The target was an M15 family metallopeptidase from an unclassified Acidovorax, possibly a single domain of the full protein. Its binding site comprised an exposed strand, the helix following it, and neighbouring strands and loops.

Target sequence: NPAGGPVAAAPAAPACLLTEPAARALQSAQEELRAQGLSLKVLGCDGFPNALPERSDTAPGTAVDLTLVVVRAQRASAAVRGPLAEGEEVDMGTPFGRLGAPAHTDHPALAPDVQHNRRWLRALLQRHGFRNLPQAWWHYTLHRAS

Starting 66-residue minibinder: MLADRLRELGYFRLVRDARPGDPEFVERVYEEVVERGRPDLIVVVRSREEREAFERLMREIIRRRR

In silico complex, binder last:
Amino acid sequence: NPAGGPVAAAPAAPACLLTEPAARALQSAQEELRAQGLSLKVLGCDGFPNALPERSDTAPGTAVDLTLVVVRAQRASAAVRGPLAEGEEVDMGTPFGRLGAPAHTDHPALAPDVQHNRRWLRALLQRHGFRNLPQAWWHYTLHRAS
Amino acid sequence: MLADRLRELGYFRLVRDARPGDPEFVERVYEEVVERGRPDLIVVVRSREEREAFERLMREIIRRRR
């Protein structure tokens, strides 16, 4: 497509496309989260203009951009911190897609609740085979355990 | 709002029985994502050919409707 519009106007497919192993892993993580009063929210993935570029070794359809949403606040409060309202995103400290040092998952100057929430999400997704990109708290790529 | 609606609003929906090379299926995905505002619909693709077929069909739909 000829250049001339904003970067966000790229003619990429409007739907998120995942490989079957990545989709199974994501569904497995979602099932665990629902028991804890939380849900994943997919913010982007391969093939969308908003997906964070991955390094050259990543197979297509294995990366997703994720955050957490509160489904049942009382149950979610055992897992994540901060203001918890049904239907709202868990506080991750910086907006999805804003690159820079504050978006680094382990940024040293995060508020304690934000630090907890980013680490909680990362631990959950790592149990399900995903690895976090250290420079972007929202970005995960399937690195299969088997 | 029911718990089932929160699952849908849980901000992704996984289509496991996808038919990425079927124009009618791709049209329905377009309707869900673009017309109904559900950009979090996830289509499972099982091969490079399926991914490419879906992308090709989707670009054509977008072109026709624009």
């Amino acid at each position: 497509n000829p250049a001339g519009g904003p970067v966000a106007a790229a003619p990429a497919a409007p739907a998120c496309l995942l490989t079957e192993p990545a989709a199974r892993a994501l569904q497995s993580a979602q099932e665990e989260l629902r028991a804890q009063g939380l849900s994943l929210k997919v913010l982007g993935c391969d093939g969308f203009p908003n997906a964070l570029p991955e390094r050259s070794d990543t197979a297509p359809g294995t990366a997703v951009d994720l955050t957490l949403v509160v489904v049942r606040a009382q149950r979610a409060s055992a897992a994540v911190r901060g203001p918890l309202a049904e239907g709202e995103e868990v506080d991750m400290g910086t907006p999805f897609g804003r690159l820079g040092a504050p978006a680094h998952t382990d940024h040293p100057a995060l508020a304690p609740d934000v630090q907890h929430n980013r680490r909680w999400l990362r631990a959950l997704l790592q149990r399900h085979g995903f690895r976090n990109l250290p420079q972007a708290w929202w970005h995960y790529t399937l690195h299969r355990a088997s | 709002m029911l718990a089932d609606r929160l699952r849908e609003l849980g901000y992704f929906r996984l289509v496991r029985d996808a038919r990425p090379g079927d124009p009618e299926f791709v049209e329905r995905v377009y309707e869900e994502v673009v017309e109904r505002g559900r950009p979090d619909l996830i289509v499972v693709v099982r091969s490079r050919e399926e991914r490419e077929a879906f992308e090709r069909l989707m670009r054509e739909i977008i072109r026709r409707r624009r």

All structures and binding effects, however plausible, were computed rather than measured. Each mutant was built on and compared with the best design so far, called the template. Swap positions always refer to the binder.

Mutant 1 swapped L to F at position 6 and R to V at position 7, in the binder's first strand. L6 had rested on target V71, while R7 had no stable partner. On this prediction, the swaps made little difference to binding, and the template was kept. Neither new residue held a target contact. Binder Y11 gained target S39 and binder R16 lost its salt bridge to target E20, suggesting that the changes were minor or offset one another.

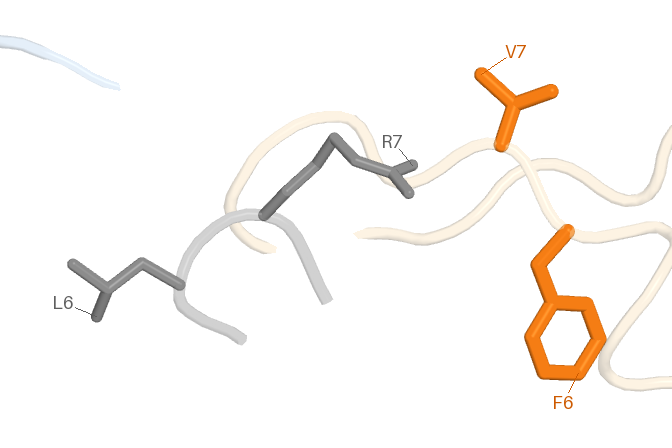
L to F at position 6 and R to V at position 7, with the old binder overlaid on the new pose, old side chains gray and new ones orange; target residues, blue elsewhere, are too distant to appear. Only one of the repeated predictions is pictured each time, with dashes for its possible hydrogen bonds; the text follows the consensus of the predictions, so the two can differ.

Mutant 2 swapped F to Q at position 12, L to V at position 14 and R to G at position 16. From the second strand, F12 had contacted target L26, Q30, L40 and V42, and L14 target A23 and Q27. Loop residue R16 had paired with target E20. Interaction was predicted to be strongly disfavoured, and no reliable pose emerged. Losing hydrophobic surface and a charge pair together probably undermined this side of the interface.

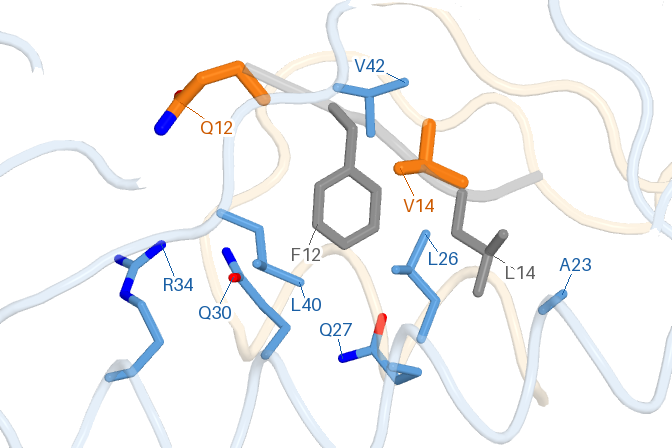
F to Q at position 12 and L to V at position 14, overlaid on the earlier pose near target A23, L26, Q27 and L40.

Mutant 3 swapped V to A at position 33 and E to L at position 55, one in each binder helix. V33 had touched target P14 and A15, and E55 target L17. The modelled bond was stronger than the template's, so this mutant replaced it. A33 retained target P14 and L55 lay against target L17, while binder L2, P39 and V44 picked up contacts. Leucine plausibly suited a nonpolar neighbour better than glutamate had, although neither swap was tested alone.

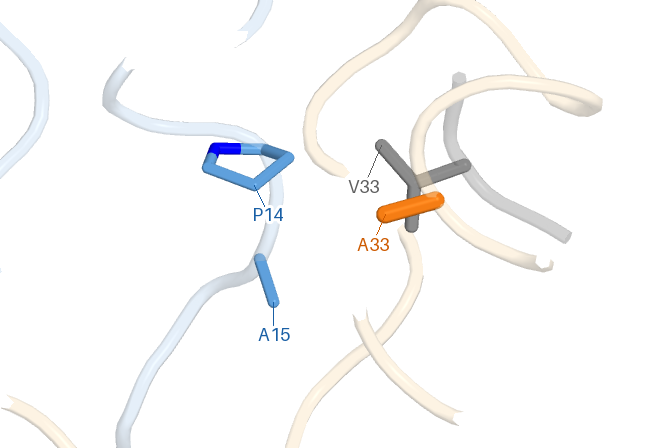
V to A at position 33, beside target P14 and A15.

Mutant 4 swapped L to I at position 6 and R to K at position 46. L6 had contacted target V71, and loop residue R46 had grazed target E20. Predicted engagement was enhanced, and both swaps entered the template. The new residues kept the same partners. Binder V45 gained packing on target L17, but other contacts lapsed, including the salt bridge from binder R16, leaving no clear explanation for the improvement.

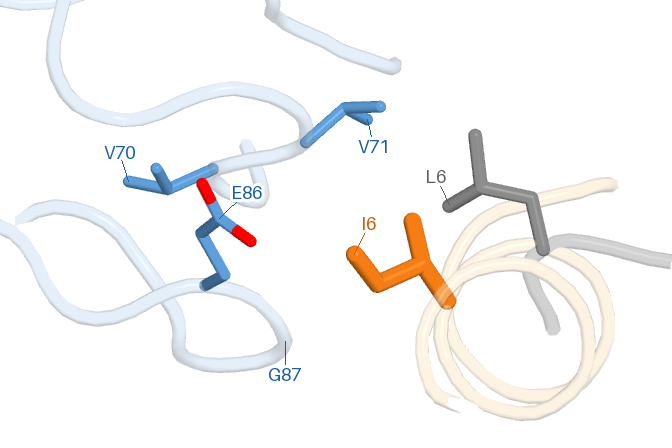
L to I at position 6, near target V71 and G87.

Mutant 5 swapped F to I at position 12 and L to I at position 14. F12 had lain against target L26, Q30, L40 and V42, and L14 against target Q27. On this prediction, the pair made binding weaker. The pose shifted, with I12 losing target Q30 and I14 retaining target Q27. The two isoleucines may together have fitted the target helix less well, but their effects could not be separated.

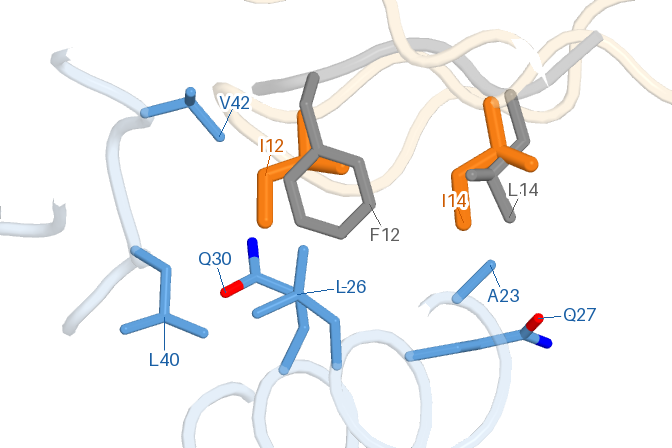
F to I at position 12 and L to I at position 14, facing target L26, Q27, Q30, L40 and V42.

Mutant 6 swapped R to V at position 7 and L to M at position 9, where neither first-strand residue had a lasting target contact. Computed interaction was heavily disfavoured. M9 packed against target Q27 and Q30 and made a backbone hydrogen bond to the latter. However, the binder moved, and its Y30 and P39 lost contacts, so the local gain may have come at a cost to the overall fit.

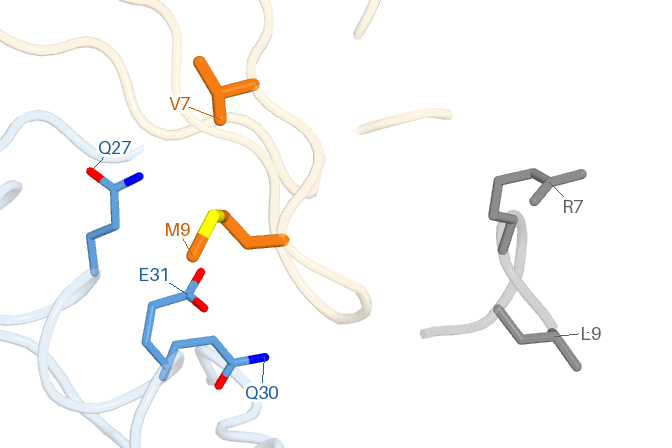
L to M at position 9 and R to V at position 7, with the old binder overlaid on the new pose and target Q27, Q30 and E31 drawn.

Mutant 7 swapped R to V at position 7, F to I at position 12 and A to P at position 18. Only F12 had engaged the target, at L26, Q30, L40 and V42. The predicted bond was stronger than the template's, and all three swaps were carried forward. In a shifted pose, I12 met target L40 and K41, while V7 and P18 made no steady contact. Binder L9 and Y11 gained backbone hydrogen bonds to target Q30 and S39, respectively, and Y11 also reached target V71. Binder Y30 and P39 again lost their contacts, which therefore seemed dispensable. Proline may have stiffened its loop, but no single swap could be credited.

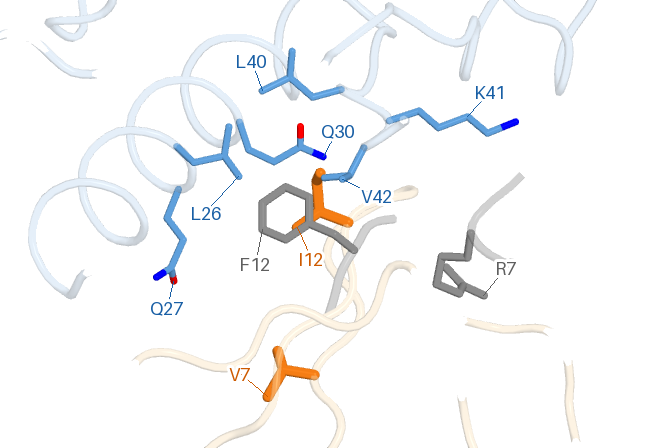
F to I at position 12 and R to V at position 7, with target L26, Q30, L40, K41 and V42.

Mutant 8 swapped P to I at position 39, V to L at position 43 and R to K at position 51. P39 had skimmed the target around P14. V43, in the third strand, had formed backbone hydrogen bonds with target C16 and L18 and touched L17. R51, in the second helix, had made a salt bridge to target D46 and contacted P60. Predicted engagement was severely impaired. I39 remained peripheral, L43 kept the strand pairing and added target A15, and K51 kept the salt bridge but traded target P60 for a hydrogen bond to the A59 backbone. These modest changes did not explain so large a loss.

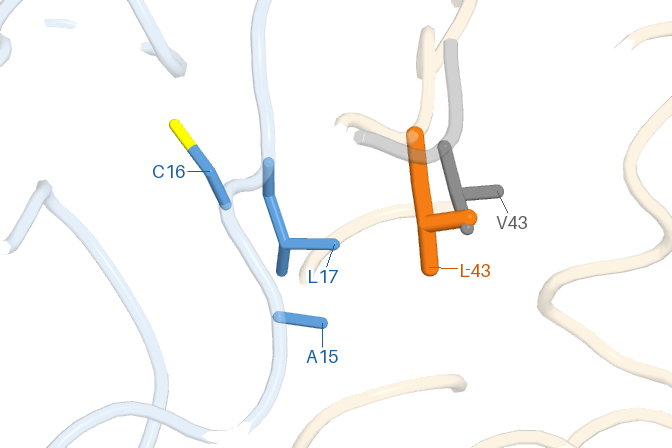
V to L at position 43, against target A15, C16 and L17.

Mutant 9 swapped I to F at position 12 and V to I at position 43. I12 had contacted target L40 and K41, and V43 the target strand from C16 to L18. On this prediction, binding became much weaker. F12 recovered its former partners, I43 preserved the pairing, and binder R16 regained target E20. Binder R38, however, approached the likewise positive target K41. That repulsion, or extra bulk at position 43, may have outweighed the gains.

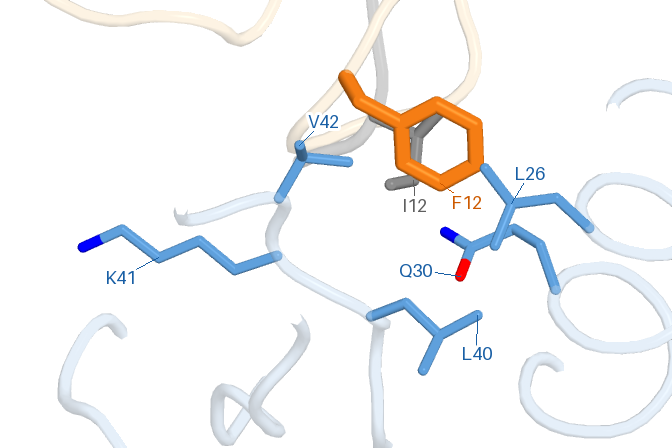
I to F at position 12, among target L26, Q30, L40, K41 and V42.

Mutant 10 swapped Y to H at position 11, L to Y at position 41 and I to T at position 42. Loop residue Y11 had made a backbone hydrogen bond to target S39 and covered S39, V69 and V71. L41 had paired with the backbone of target C16, and I42 had touched target C16 and L18. Interaction was predicted to be sharply disfavoured, and the binder could not be placed with confidence. Smaller, more polar residues at positions 11 and 42 may have weakened two packing sites at once.

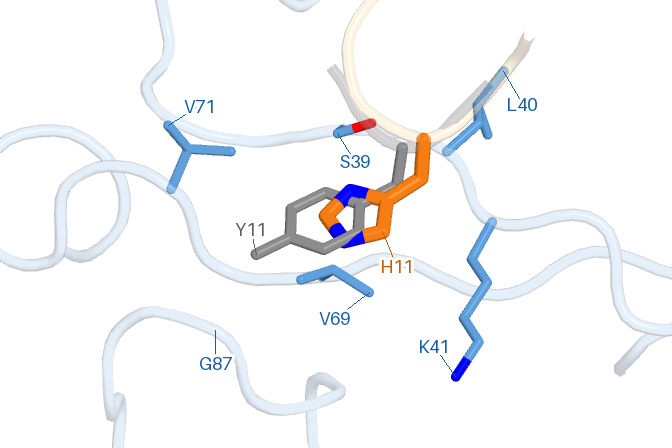
Y to H at position 11, near target S39, V69 and V71.

Mutant 11 swapped V to F at position 44 and R to A at position 66. V44, in the third strand, had leaned on target E20, while the terminal R66 had no steady partner. The modelled bond was far weaker than the template's. F44 still met target E20, A66 stayed free, and binder I12 added target L26. The contacts offered no explanation, though a bulky ring might have strained the paired strands.

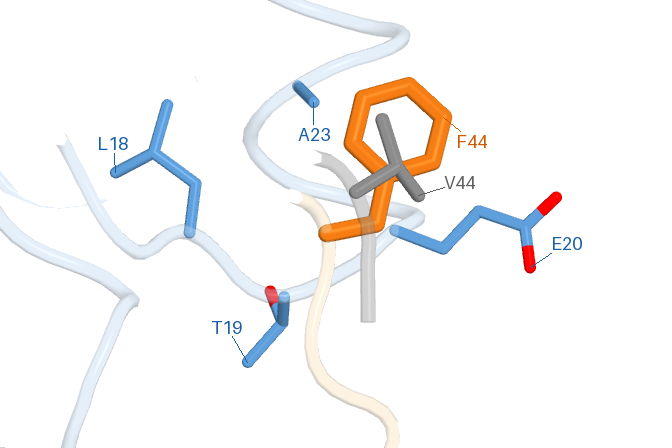
V to F at position 44, beside target L18, T19, E20 and A23.

Mutant 12 swapped Y to K at position 11, D to E at position 40 and V to L at position 44. Y11 had covered target S39, V69 and V71, D40 had brushed target C16, V42 and F48, and V44 had met target E20. Computed engagement was greatly impaired. K11 held only target S39, and E40 and L44 made glancing contacts. Reduced packing on the two target valines and E20 was a likely cause.

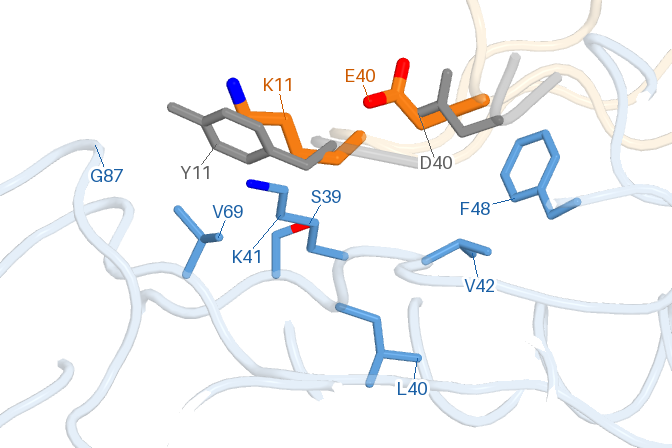
Y to K at position 11 and D to E at position 40, with target S39, V42, F48 and V69.

Mutant 13 swapped L to F at both positions 9 and 14. L9 had made a backbone hydrogen bond to target Q30, and L14 had touched target Q27. On this prediction, binding was essentially no different, and the template stood. Both interactions persisted, and F9 also spread over target Q30, E31 and R34. This polar helix face apparently had room for rings but offered little reward for covering it.

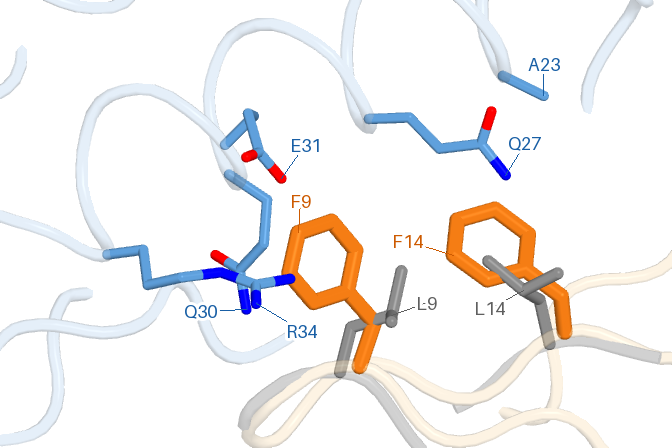
L to F at positions 9 and 14, along target Q27, Q30, E31 and R34.

Mutant 14 swapped A to M at position 33, V to T at position 45 and F to I at position 54. A33 had touched target P14, V45 had paired with the backbone of target L18, and F54 had covered target A15 and L17. Modelled interaction was disfavoured. M33 moved to target A15, C16 and F48, T45 added hydrogen bonds to target L18 and E20, and I54 kept only target L17. Binder L14 and M58 lost packing, and binder L41 lost its backbone bond to target C16, losses that probably outweighed the new contacts.

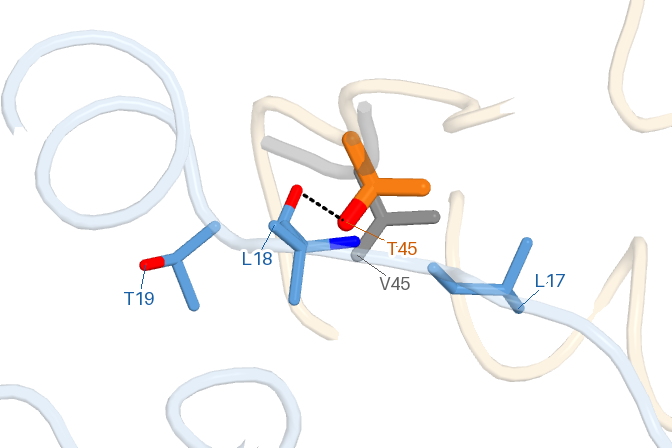
V to T at position 45, alongside target L17, L18 and T19.

Mutant 15 swapped L to N at position 9 and K to G at position 46. The L9 backbone had bonded to target Q30, and K46 had only grazed target E20. Predicted binding was far weaker than in the template, with no dependable pose. Since neither old side chain had much target contact, the swaps may instead have destabilised the binder, as asparagine and glycine both tend to be unfavourable to strand formation.

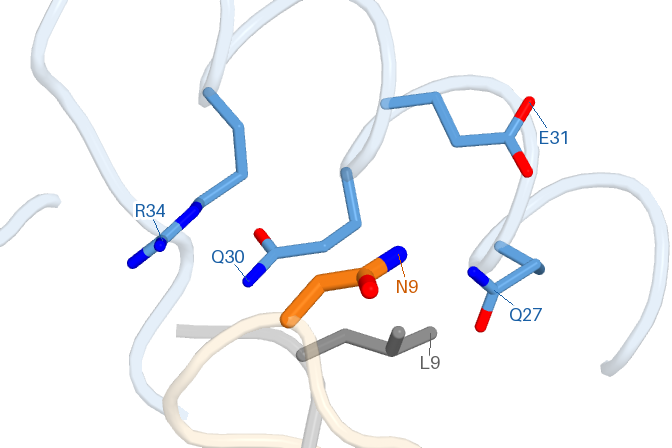
L to N at position 9, near target Q27, Q30, E31 and R34.

Mutant 16 swapped L to K at position 9, I to T at position 12 and R to K at position 51. L9 had bonded to target Q30, I12 had met target L40 and K41, and R51 target D46 and P60. Expected engagement was markedly impaired. K9 lost its hold, T12 touched target L40 and V42, and K51 formed no salt bridge. Binder Y11 and L14 also lost packing, suggesting a general loosening of the interface.

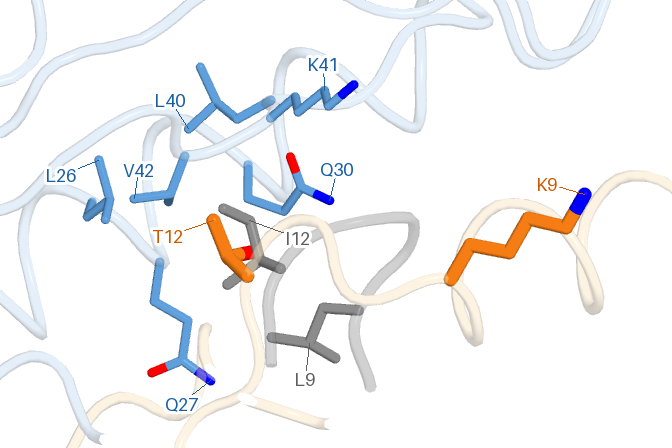
I to T at position 12 and L to K at position 9, with target Q30, L40, K41 and V42.

Mutant 17 swapped D to E at position 4, Y to I at position 11 and I to F at position 12. D4 had no regular partner, Y11 had engaged target S39, V69 and V71, and I12 target L40 and K41. On this prediction, the swaps made binding much weaker. E4 stayed free, I11 lost target V71 and the hydrogen bond to S39, and F12 turned to target L26, Q30 and V42. Gains by binder R16 and Y30 apparently did not compensate for the disturbed loop.

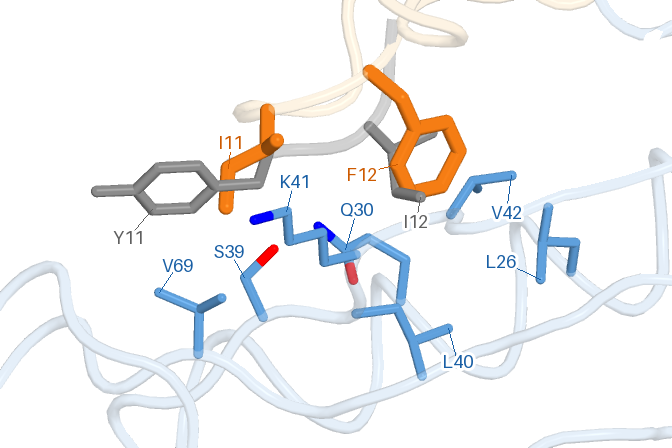
Y to I at position 11 and I to F at position 12, with target L26, Q30, S39, V42 and V69.

Mutant 18 swapped Y to P at position 11 and D to Y at position 40, both in loops. Y11 had held target S39, V69 and V71, whereas D40 had made only light contacts. Interaction was computed to be strongly disfavoured. Y40 packed broadly, including on target C16 and V42, and hydrogen-bonded to the backbones of target A13 and L43. P11 kept only packing on target S39. The new tyrosine seemingly could not make up for the one removed.

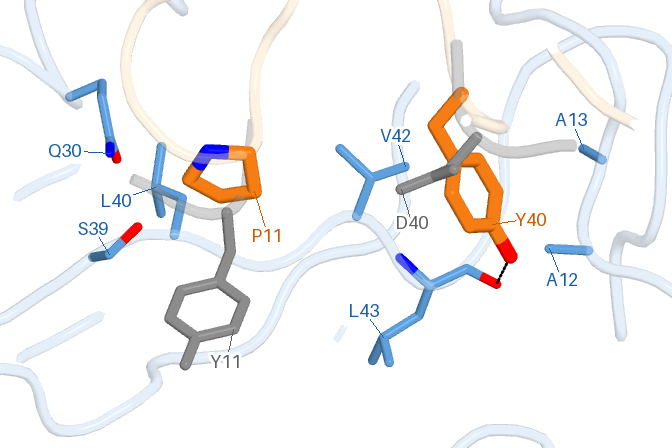
D to Y at position 40 and Y to P at position 11, with target A12, A13, S39, V42 and L43.

Mutant 19 swapped I to Q at position 12 and R to L at position 51. I12 had contacted target L40 and K41, and R51 target D46 and P60. The predicted bond was weaker than the template's. Q12 touched target V42 and hydrogen-bonded to its backbone, while L51 lay on target L17 and P60. The salt bridge disappeared, as did the backbone hydrogen bonds of binder L9 and Y11, which together probably explained the decline.

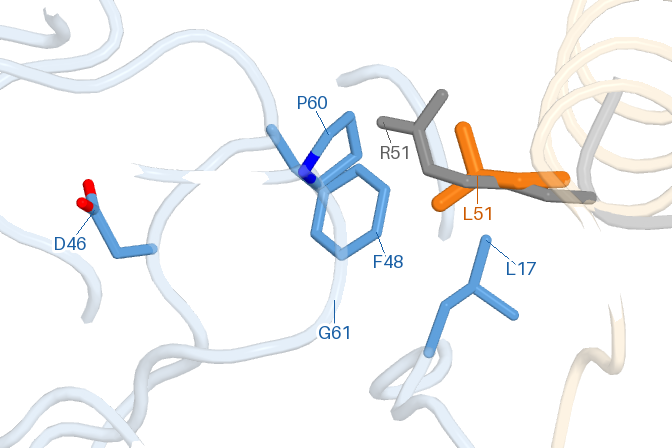
R to L at position 51, near target L17, D46 and P60.

Mutant 7 was thus the best design overall, with far stronger predicted binding than the start. It had accumulated I6, V7, I12, P18, A33, K46 and L55, and its interface was modelled with confidence.

Final sequence: MLADRIVELGYIRLVRDPRPGDPEFVERVYEEAVERGRPDLIVVVKSREEREAFLRLMREIIRRRR

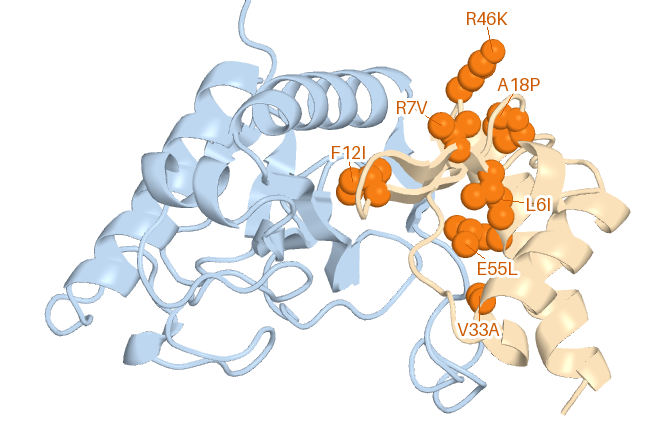
The final complex, with the target pale blue, the binder pale orange and side chains that differ from the start shown as orange spheres.

Overall, the predictions favoured a binder whose residues 41, 43 and 45 paired through their backbones with target C16 and L18. Nonpolar side chains surrounded this pairing, with binder I42 on the same strand residues, F54 and L55 on target L17, and A33 and M58 on target P14. Beyond it, they favoured tyrosine at position 11 over target S39, V69 and V71, a hydrophobic residue at 12 (isoleucine in the final pose), and arginine at 51 opposite target D46. Leucine or phenylalanine served at positions 9 and 14. Because swaps came in groups, these preferences remained inferences. The predictions argued against replacing binder Y11 or R51, enlarging the valines at 43 and 44, placing polar residues at 9 or 12, and adding contacts at the expense of existing backbone hydrogen bonds.